Side-chain swaps in an antibody Fv against a MIP18 family-like protein

An aspartate sat on a helix at this site, one turn from an arginine, so that opposite charges faced the antibody side by side. The target was a MIP18 family-like domain-containing protein from Gammaproteobacteria. All structures and outcomes here were computed, and none was checked by experiment.

Target sequence: MQLPDDASDAAVEQLVWQQLRACFDPEIPFNIVDLGLVYEAMLGHRDDGQRTVQVKMTLTAPGCGMGGILVDDVRSKLELIPTVVEANVELVFDPPWGRHMMSESARLETGMF

Starting Fv: VH: EVKLLESGPGLVAPSESLSITCTISGFSITKRGVSWIRQPPGKGLEWLGVILSEGSTLFNSLFKSRLSITRDNSKSQVFLEMDSLQTDDTAMYYCAKAPTGPNSDYWGQGTSVTVSS VL: EIVMTQSPKFMSTSIGDRVNITCKATQNIGPNVTWYQQKPGQSPQALIFLAKFRATGVPARFTGSGSGTDFTLTINNVKSEDLADYFCLQYVNFLLTFGSGTKLEIK

Co-folded model of the target and the binder:
Amino acid sequence: MQLPDDASDAAVEQLVWQQLRACFDPEIPFNIVDLGLVYEAMLGHRDDGQRTVQVKMTLTAPGCGMGGILVDDVRSKLELIPTVVEANVELVFDPPWGRHMMSESARLETGMF
Amino acid sequence: EVKLLESGPGLVAPSESLSITCTISGFSITKRGVSWIRQPPGKGLEWLGVILSEGSTLFNSLFKSRLSITRDNSKSQVFLEMDSLQTDDTAMYYCAKAPTGPNSDYWGQGTSVTVSS
Amino acid sequence: EIVMTQSPKFMSTSIGDRVNITCKATQNIGPNVTWYQQKPGQSPQALIFLAKFRATGVPARFTGSGSGTDFTLTINNVKSEDLADYFCLQYVNFLLTFGSGTKLEIK
Repeated sequence: MQLPDDASDAAVEQLVWQQLRACFDPEIPFNIVDLGLVYEAMLGHRDDGQRTVQVKMTLTAPGCGMGGILVDDVRSKLELIPTVVEANVELVFDPPWGRHMMSESARLETGMF
Repeated sequence: EVKLLESGPGLVAPSESLSITCTISGFSITKRGVSWIRQPPGKGLEWLGVILSEGSTLFNSLFKSRLSITRDNSKSQVFLEMDSLQTDDTAMYYCAKAPTGPNSDYWGQGTSVTVSS
Repeated sequence: EIVMTQSPKFMSTSIGDRVNITCKATQNIGPNVTWYQQKPGQSPQALIFLAKFRATGVPARFTGSGSGTDFTLTINNVKSEDLADYFCLQYVNFLLTFGSGTKLEIK
């Protein structure tokens, strides 16, 4: 464990969002945070002080066969964070994703209005 | 304690198939993936592929046509199969827990495979 | 596909020296680089995760820096036990990619 021994939840939470921005949609080559695919990311704690992360996210196309692989990529990158021992990633499809959920910069960069 | 142990044939004739078993304890292969990596003598590491926790597989495109990765969840075993071996497939073959992390960097000790007549 | 370009291939150094090993990714991968050490006859062992965090038990003389595409492993005050091959690794979107490796020799 090579974070500072007293690393705050805020510091770990910043790493969570950094890692989520390192995950990319296979169909729209943009990060999943700016695409609006991450509905929820919450930090938790186990009794021994180790951390967990709970993520609810969606896909740009619900029938995409790459969904499970993206979920594993998200989980894998979150579990690289020191002190995070478990990431639970749930695919949800309510509400359905739409282009209105993208950040303004992502819409401009991709041309999706 | 997490352990991975590779078991393979040692010597394989050219054009034959390779089968290596990774036996795992200390984590569930239905909750974390297993990667296969090889290292030819005196050379760098080559990622071969992964079987993910949900059972799907991904392969290095250079090897995809020759590789199969399967598992037996009840025995906690992952299997690498590679067809049409040539002498340049001689390498140390490793299995490793996927993903690796600061407190989760687990590799097997590797098994040596020599492809020779 | 992401390619990791590692340099140098070989480095000969003296005890006490400072050594820099670099990796460059073909696209932005944030901090998602792991540095590995492989001593002769051993499996690779991780040194640095997420570009800058030392793995458990790794001496403070090993440091990592960089983000995006350019990453550096620095070994300060090289010791004889640092004789090893060093590799960068990235994990982005389904694939692992290793750098070609750097062989560090001690004079």

Numbering runs sequentially along each chain. Binder residues carry VH or VL, and unprefixed residues belong to the target. At the start, the VH loops lay along the helix bearing D72, R75, S76 and E79, while VL reached L15, Q19 and the nonpolar stretch from L80 to P82. Each variant was built on the best design so far, called the template.

The first swap was VH G33M, at a CDR-H1 glycine with no lasting target contact. Predicted affinity rose, and the variant became the template. The methionine lay against D72, probably filling space that glycine had left empty.

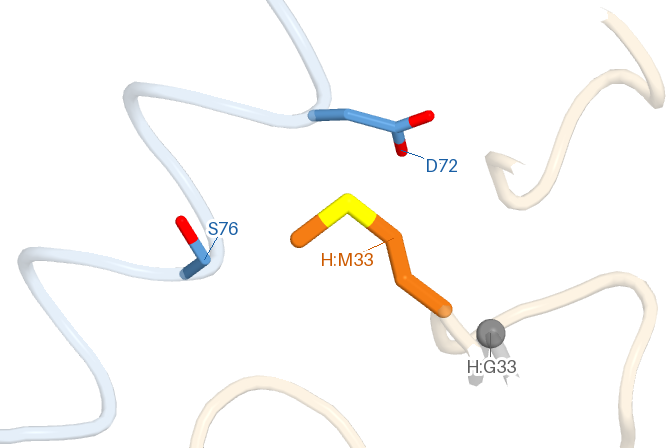
VH G33M, with the old residue in gray, the new one in orange, and target D72 and S76 in blue. Each close-up shows one of several predicted models, with close polar atoms joined by dashes; only those that persist from model to model count as bonds in the text.

VH S53T/E54H changed a CDR-H2 serine that hydrogen-bonded to D72 and a glutamate that rested on G68. The calculation favored the pair, and both were carried forward. Threonine kept the backbone and side-chain hydrogen bonds and added packing against D72, while histidine stayed on G68. Elsewhere, VL R54 left Q2. The extra methyl group may have helped, as may the removal of a negative charge near D72, but the two effects could not be separated.

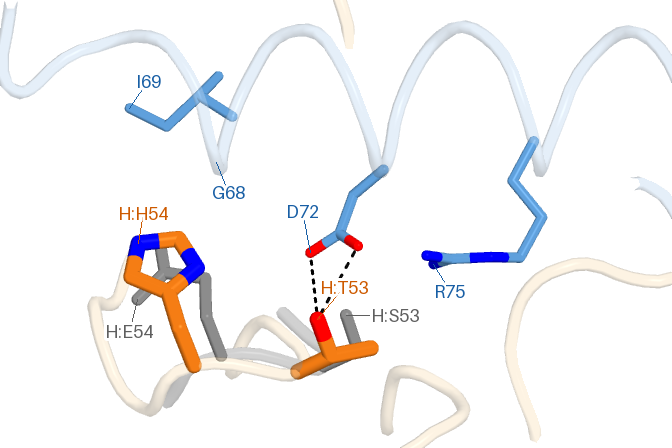
VH S53T/E54H beside target G68, I69, D72 and R75.

VH R32H replaced a CDR-H1 arginine that formed a salt bridge with E79 while lying near the positive R75. The result was a predicted loss, so the template stood. Histidine, shorter and mostly neutral, found no stable partner. The salt bridge was apparently worth more than any relief from repulsion.

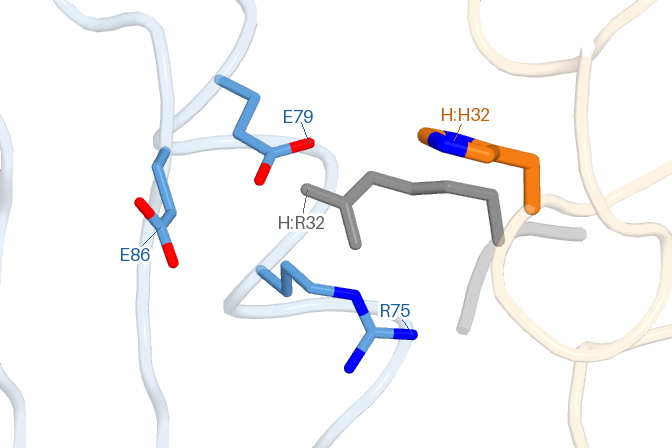
VH R32H with target R75, E79 and E86.

In VL K52W/Y91D, the original CDR-L2 lysine met M1 through packing and a backbone hydrogen bond. The CDR-L3 tyrosine hydrogen-bonded to S76 and lay across S76, K77 and L80. Predicted affinity fell sharply, and neither swap was kept. Tryptophan made a backbone hydrogen bond to Q2, but aspartate only grazed D73, K77 and L80. VH P102 also came off P82, and VL R54 stopped packing against M1. Trading a broad ring for a small acid near D73 seemed the likelier cause, though the tryptophan could have contributed.

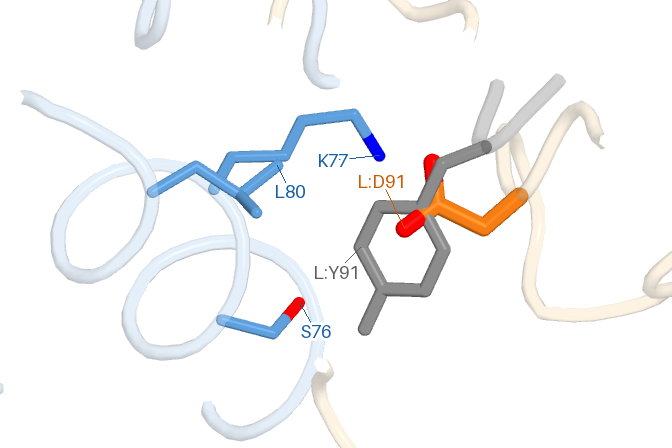
VL Y91D with target S76, K77 and L80.

VH K31S/VL R54I altered a lysine that just brushed R75 and an arginine that leaned on M1 and hydrogen-bonded to its backbone. The calculation was essentially indifferent, and the template remained. Serine also brushed R75, isoleucine kept the backbone bond without the packing, and VL V92 gained a backbone hydrogen bond to K77. Neither positive charge appeared essential.

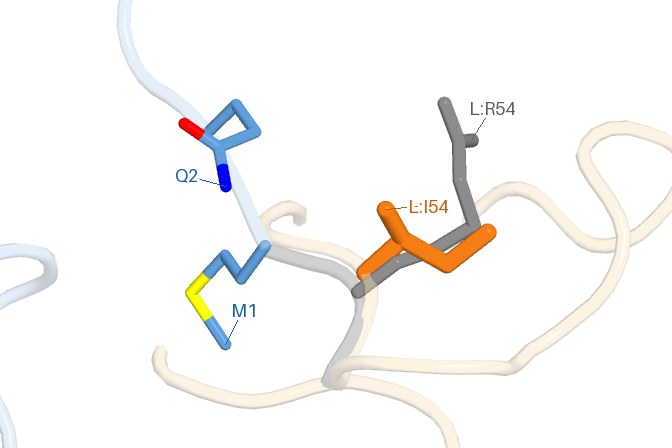
VL R54I near target M1 and Q2.

VH T53E/VL F49Q changed the threonine bonded to D72 and a framework phenylalanine that touched L80. This variant was computed to be strongly unfavorable and was set aside. Glutamate formed a salt bridge with R75, but it lost the hydrogen bonds to D72 and put a like charge beside it. VH M33 lost D72 too, and the glutamine made no persistent contact. Both acid repulsion and poorer cover of L80 were plausible costs.

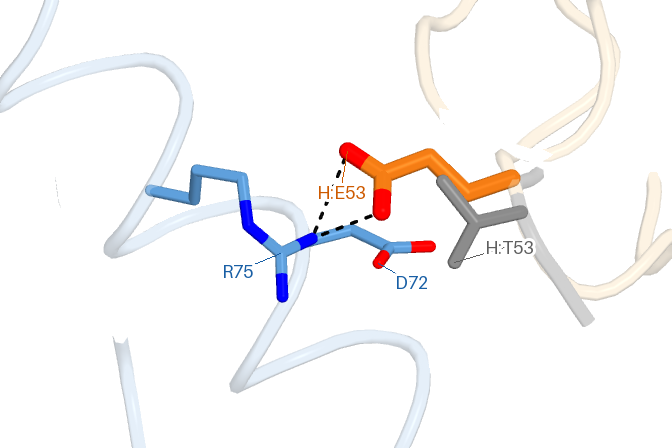
VH T53E beside target D72 and R75.

VH P99N/VL L50W exchanged a CDR-H3 proline resting on S76 and a CDR-L2 leucine set against L80 and I81. A large predicted loss followed, leaving the template in place. The Fv could not be positioned reliably on the target, so there were no new contacts to interpret and no way to assign the loss to either swap.

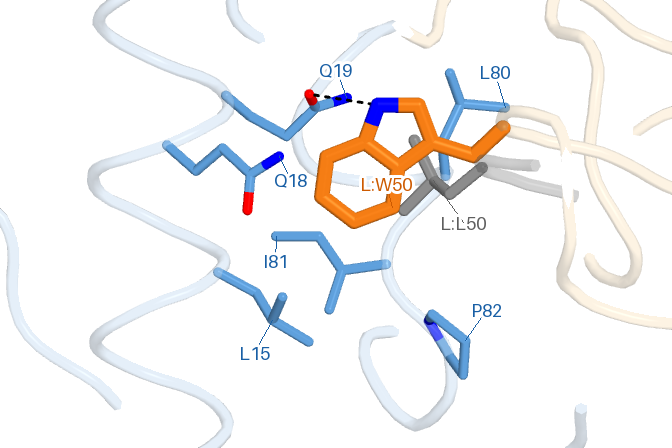
VL L50W with target L15, Q18, Q19, L80, I81 and P82.

VL R54K returned to the arginine that met M1 by packing and a backbone hydrogen bond. Predicted affinity hardly moved, and the arginine stayed. Lysine only skimmed M1 and Q2, suggesting that this position's hold on the target's N-terminus mattered little.

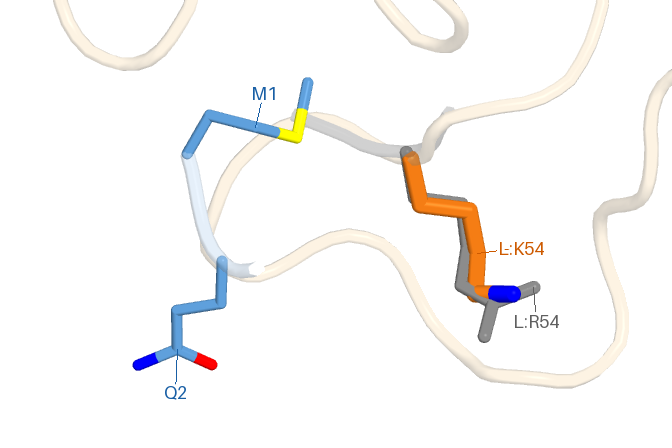
VL R54K near target M1 and Q2.

VH P99A changed only the proline on S76. It was disfavored by the calculation and dropped. Alanine had no consistent contact, and VL Y91 lost its hydrogen bond to S76. The smaller side chain probably could not reach the helix, and the loop may also have loosened.

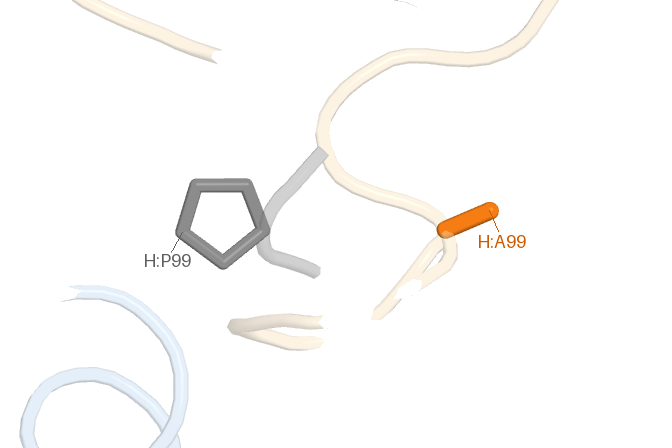
VH P99A, with the old binder overlaid on the new pose and no target residue near enough to draw.

VH T53R put arginine in place of the threonine that packed against and hydrogen-bonded to D72. Predicted affinity fell, so threonine was retained. Arginine made a salt bridge with E79 and a hydrogen bond to S76, while VH H54 bonded to D72 and VL F94 reached S76. However, the arginine sat near R75 and gave up both of threonine's bonds to D72, and VH M33 and VH P99 lost their packing. The added contacts apparently did not repay the loss of a close fit.

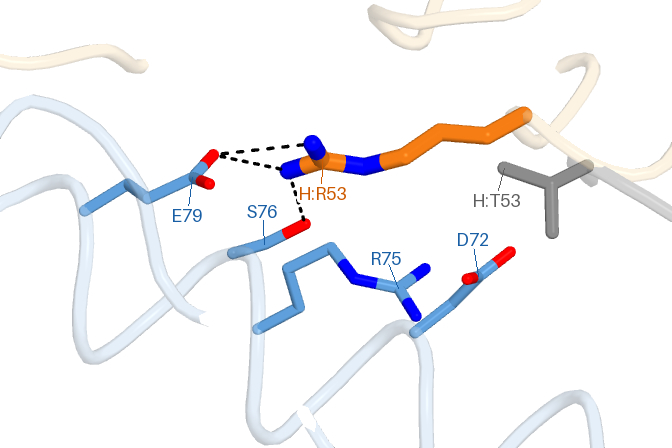
VH T53R with target D72, R75, S76 and E79.

VL G30F placed a ring at a CDR-L1 glycine that had no regular target partner. The swap was computed to be favorable and entered the template. Phenylalanine settled against A22 and F24, likely burying nonpolar surface that had gone unused. Other contacts shifted as well. VH P99 reached L80 and VL V92 made a backbone hydrogen bond to K77, while VL L50 left L80 and VL Y91 left S76.

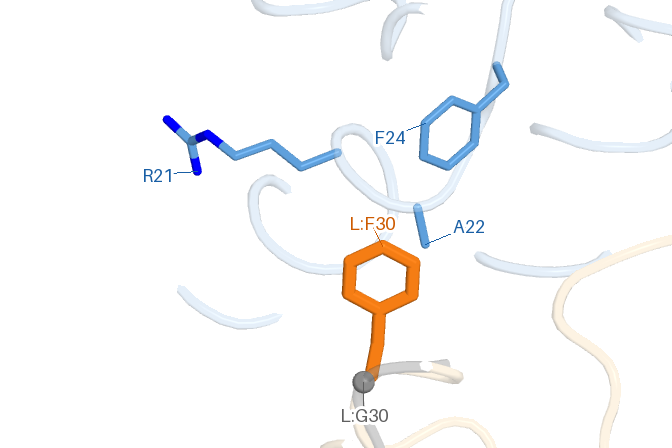
VL G30F beside target R21, A22 and F24.

VH T53I/VL F94T replaced the threonine at D72 and a CDR-L3 phenylalanine spanning I69, D72 and D73. The pair brought a predicted loss and was discarded. Isoleucine preserved the packing and backbone bond to D72 but had no hydroxyl for the second bond, and the new VL threonine reached only D73. Either the missing hydroxyl or the missing ring could have been responsible.

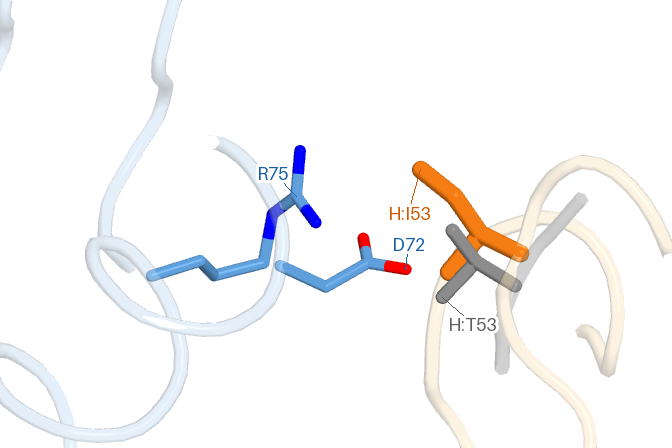
VH T53I with target D72 and R75.

VH P99V swapped the proline that now touched both S76 and L80. The computed effect was about neutral, and proline stayed. Valine held both contacts, while VL L50 regained L80 and VH P102 lost it. Taken with the alanine result, this suggested that compact nonpolar bulk mattered more than the proline ring itself.

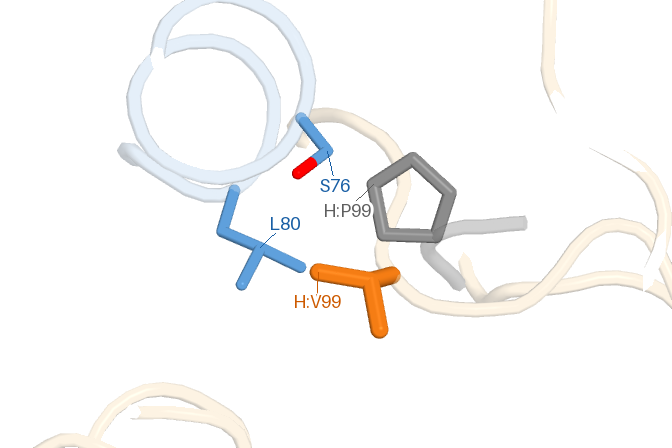
VH P99V beside target S76 and L80.

VH P102M/VL L50F changed a CDR-H3 proline lying on L80 and P82 and the leucine against I81. The calculation disfavored the variant, and the template stood. Methionine made only glancing contact with T83. Phenylalanine spread over L15, Q19, L80, I81 and P82, but VL F30 lost F24 and VL F53 lost L15. The larger ring may have displaced its neighbors, or the proline's fit may have been the greater loss.

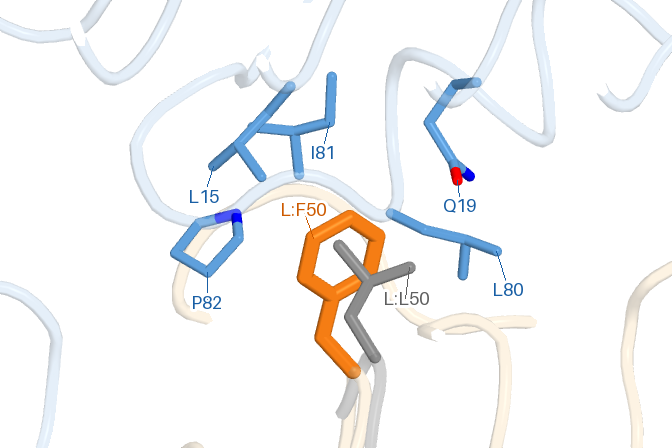
VL L50F with target L15, Q19, L80, I81 and P82.

VL T56V altered a CDR-L2 threonine that scarcely reached Q2. Predicted affinity was about the same, and the swap was not adopted. Valine was just as marginal, as expected for a similarly sized residue at the rim.

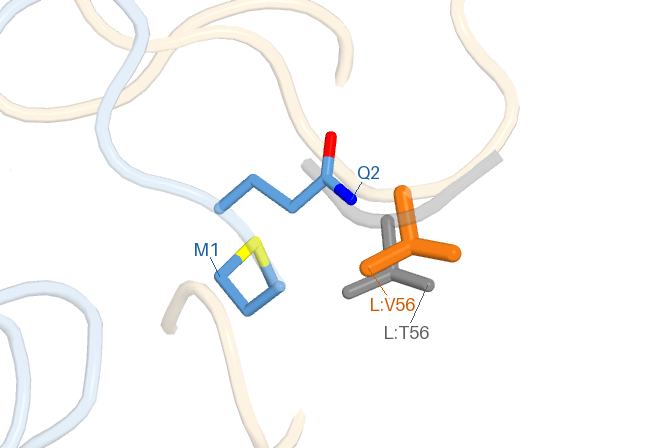
VL T56V near target M1 and Q2.

The best design carried VH G33M/S53T/E54H and VL G30F. It showed a large predicted gain over the starting Fv, and its interface was modelled with confidence.

Final Fv: VH: EVKLLESGPGLVAPSESLSITCTISGFSITKRMVSWIRQPPGKGLEWLGVILTHGSTLFNSLFKSRLSITRDNSKSQVFLEMDSLQTDDTAMYYCAKAPTGPNSDYWGQGTSVTVSS VL: EIVMTQSPKFMSTSIGDRVNITCKATQNIFPNVTWYQQKPGQSPQALIFLAKFRATGVPARFTGSGSGTDFTLTINNVKSEDLADYFCLQYVNFLLTFGSGTKLEIK

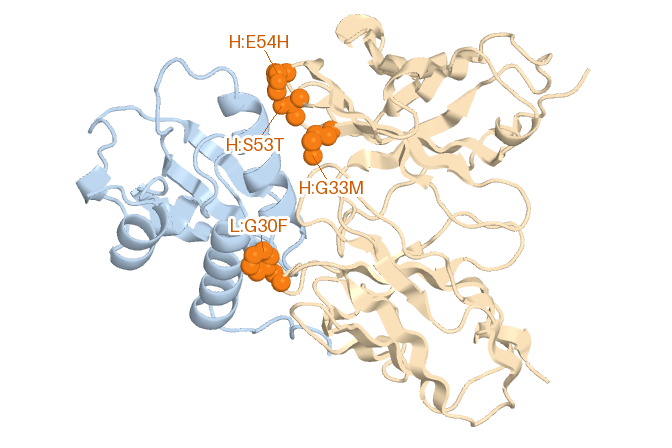
The whole final complex, with the target in pale blue, the binder in pale orange and side chains that differ from the start as orange spheres.

Overall, the predictions favored a binder that added nonpolar side chains where glycines had made no contact, with methionine at VH 33 against D72 and phenylalanine at VL 30 against A22 and F24. Along the charged helix, they preferred a small hydroxyl-bearing residue at VH 53 to bond with D72, and arginine at VH 32 to pair with E79. Histidine at VH 54 was favored together with threonine at VH 53, and VH 99 did best with proline or valine.

Evidence from paired swaps, which was less direct, supported aromatic rings at VL 49, VL 91 and VL 94, with proline at VH 102 and leucine at VL 50. Together these covered I69 and the stretch from L80 to P82. The calculation disfavored variants with long charged residues at VH 53, polar replacements for those rings, or bulky aromatics at VL 50. The swaps tried at VH 31, VL 54 and VL 56 made little predicted difference.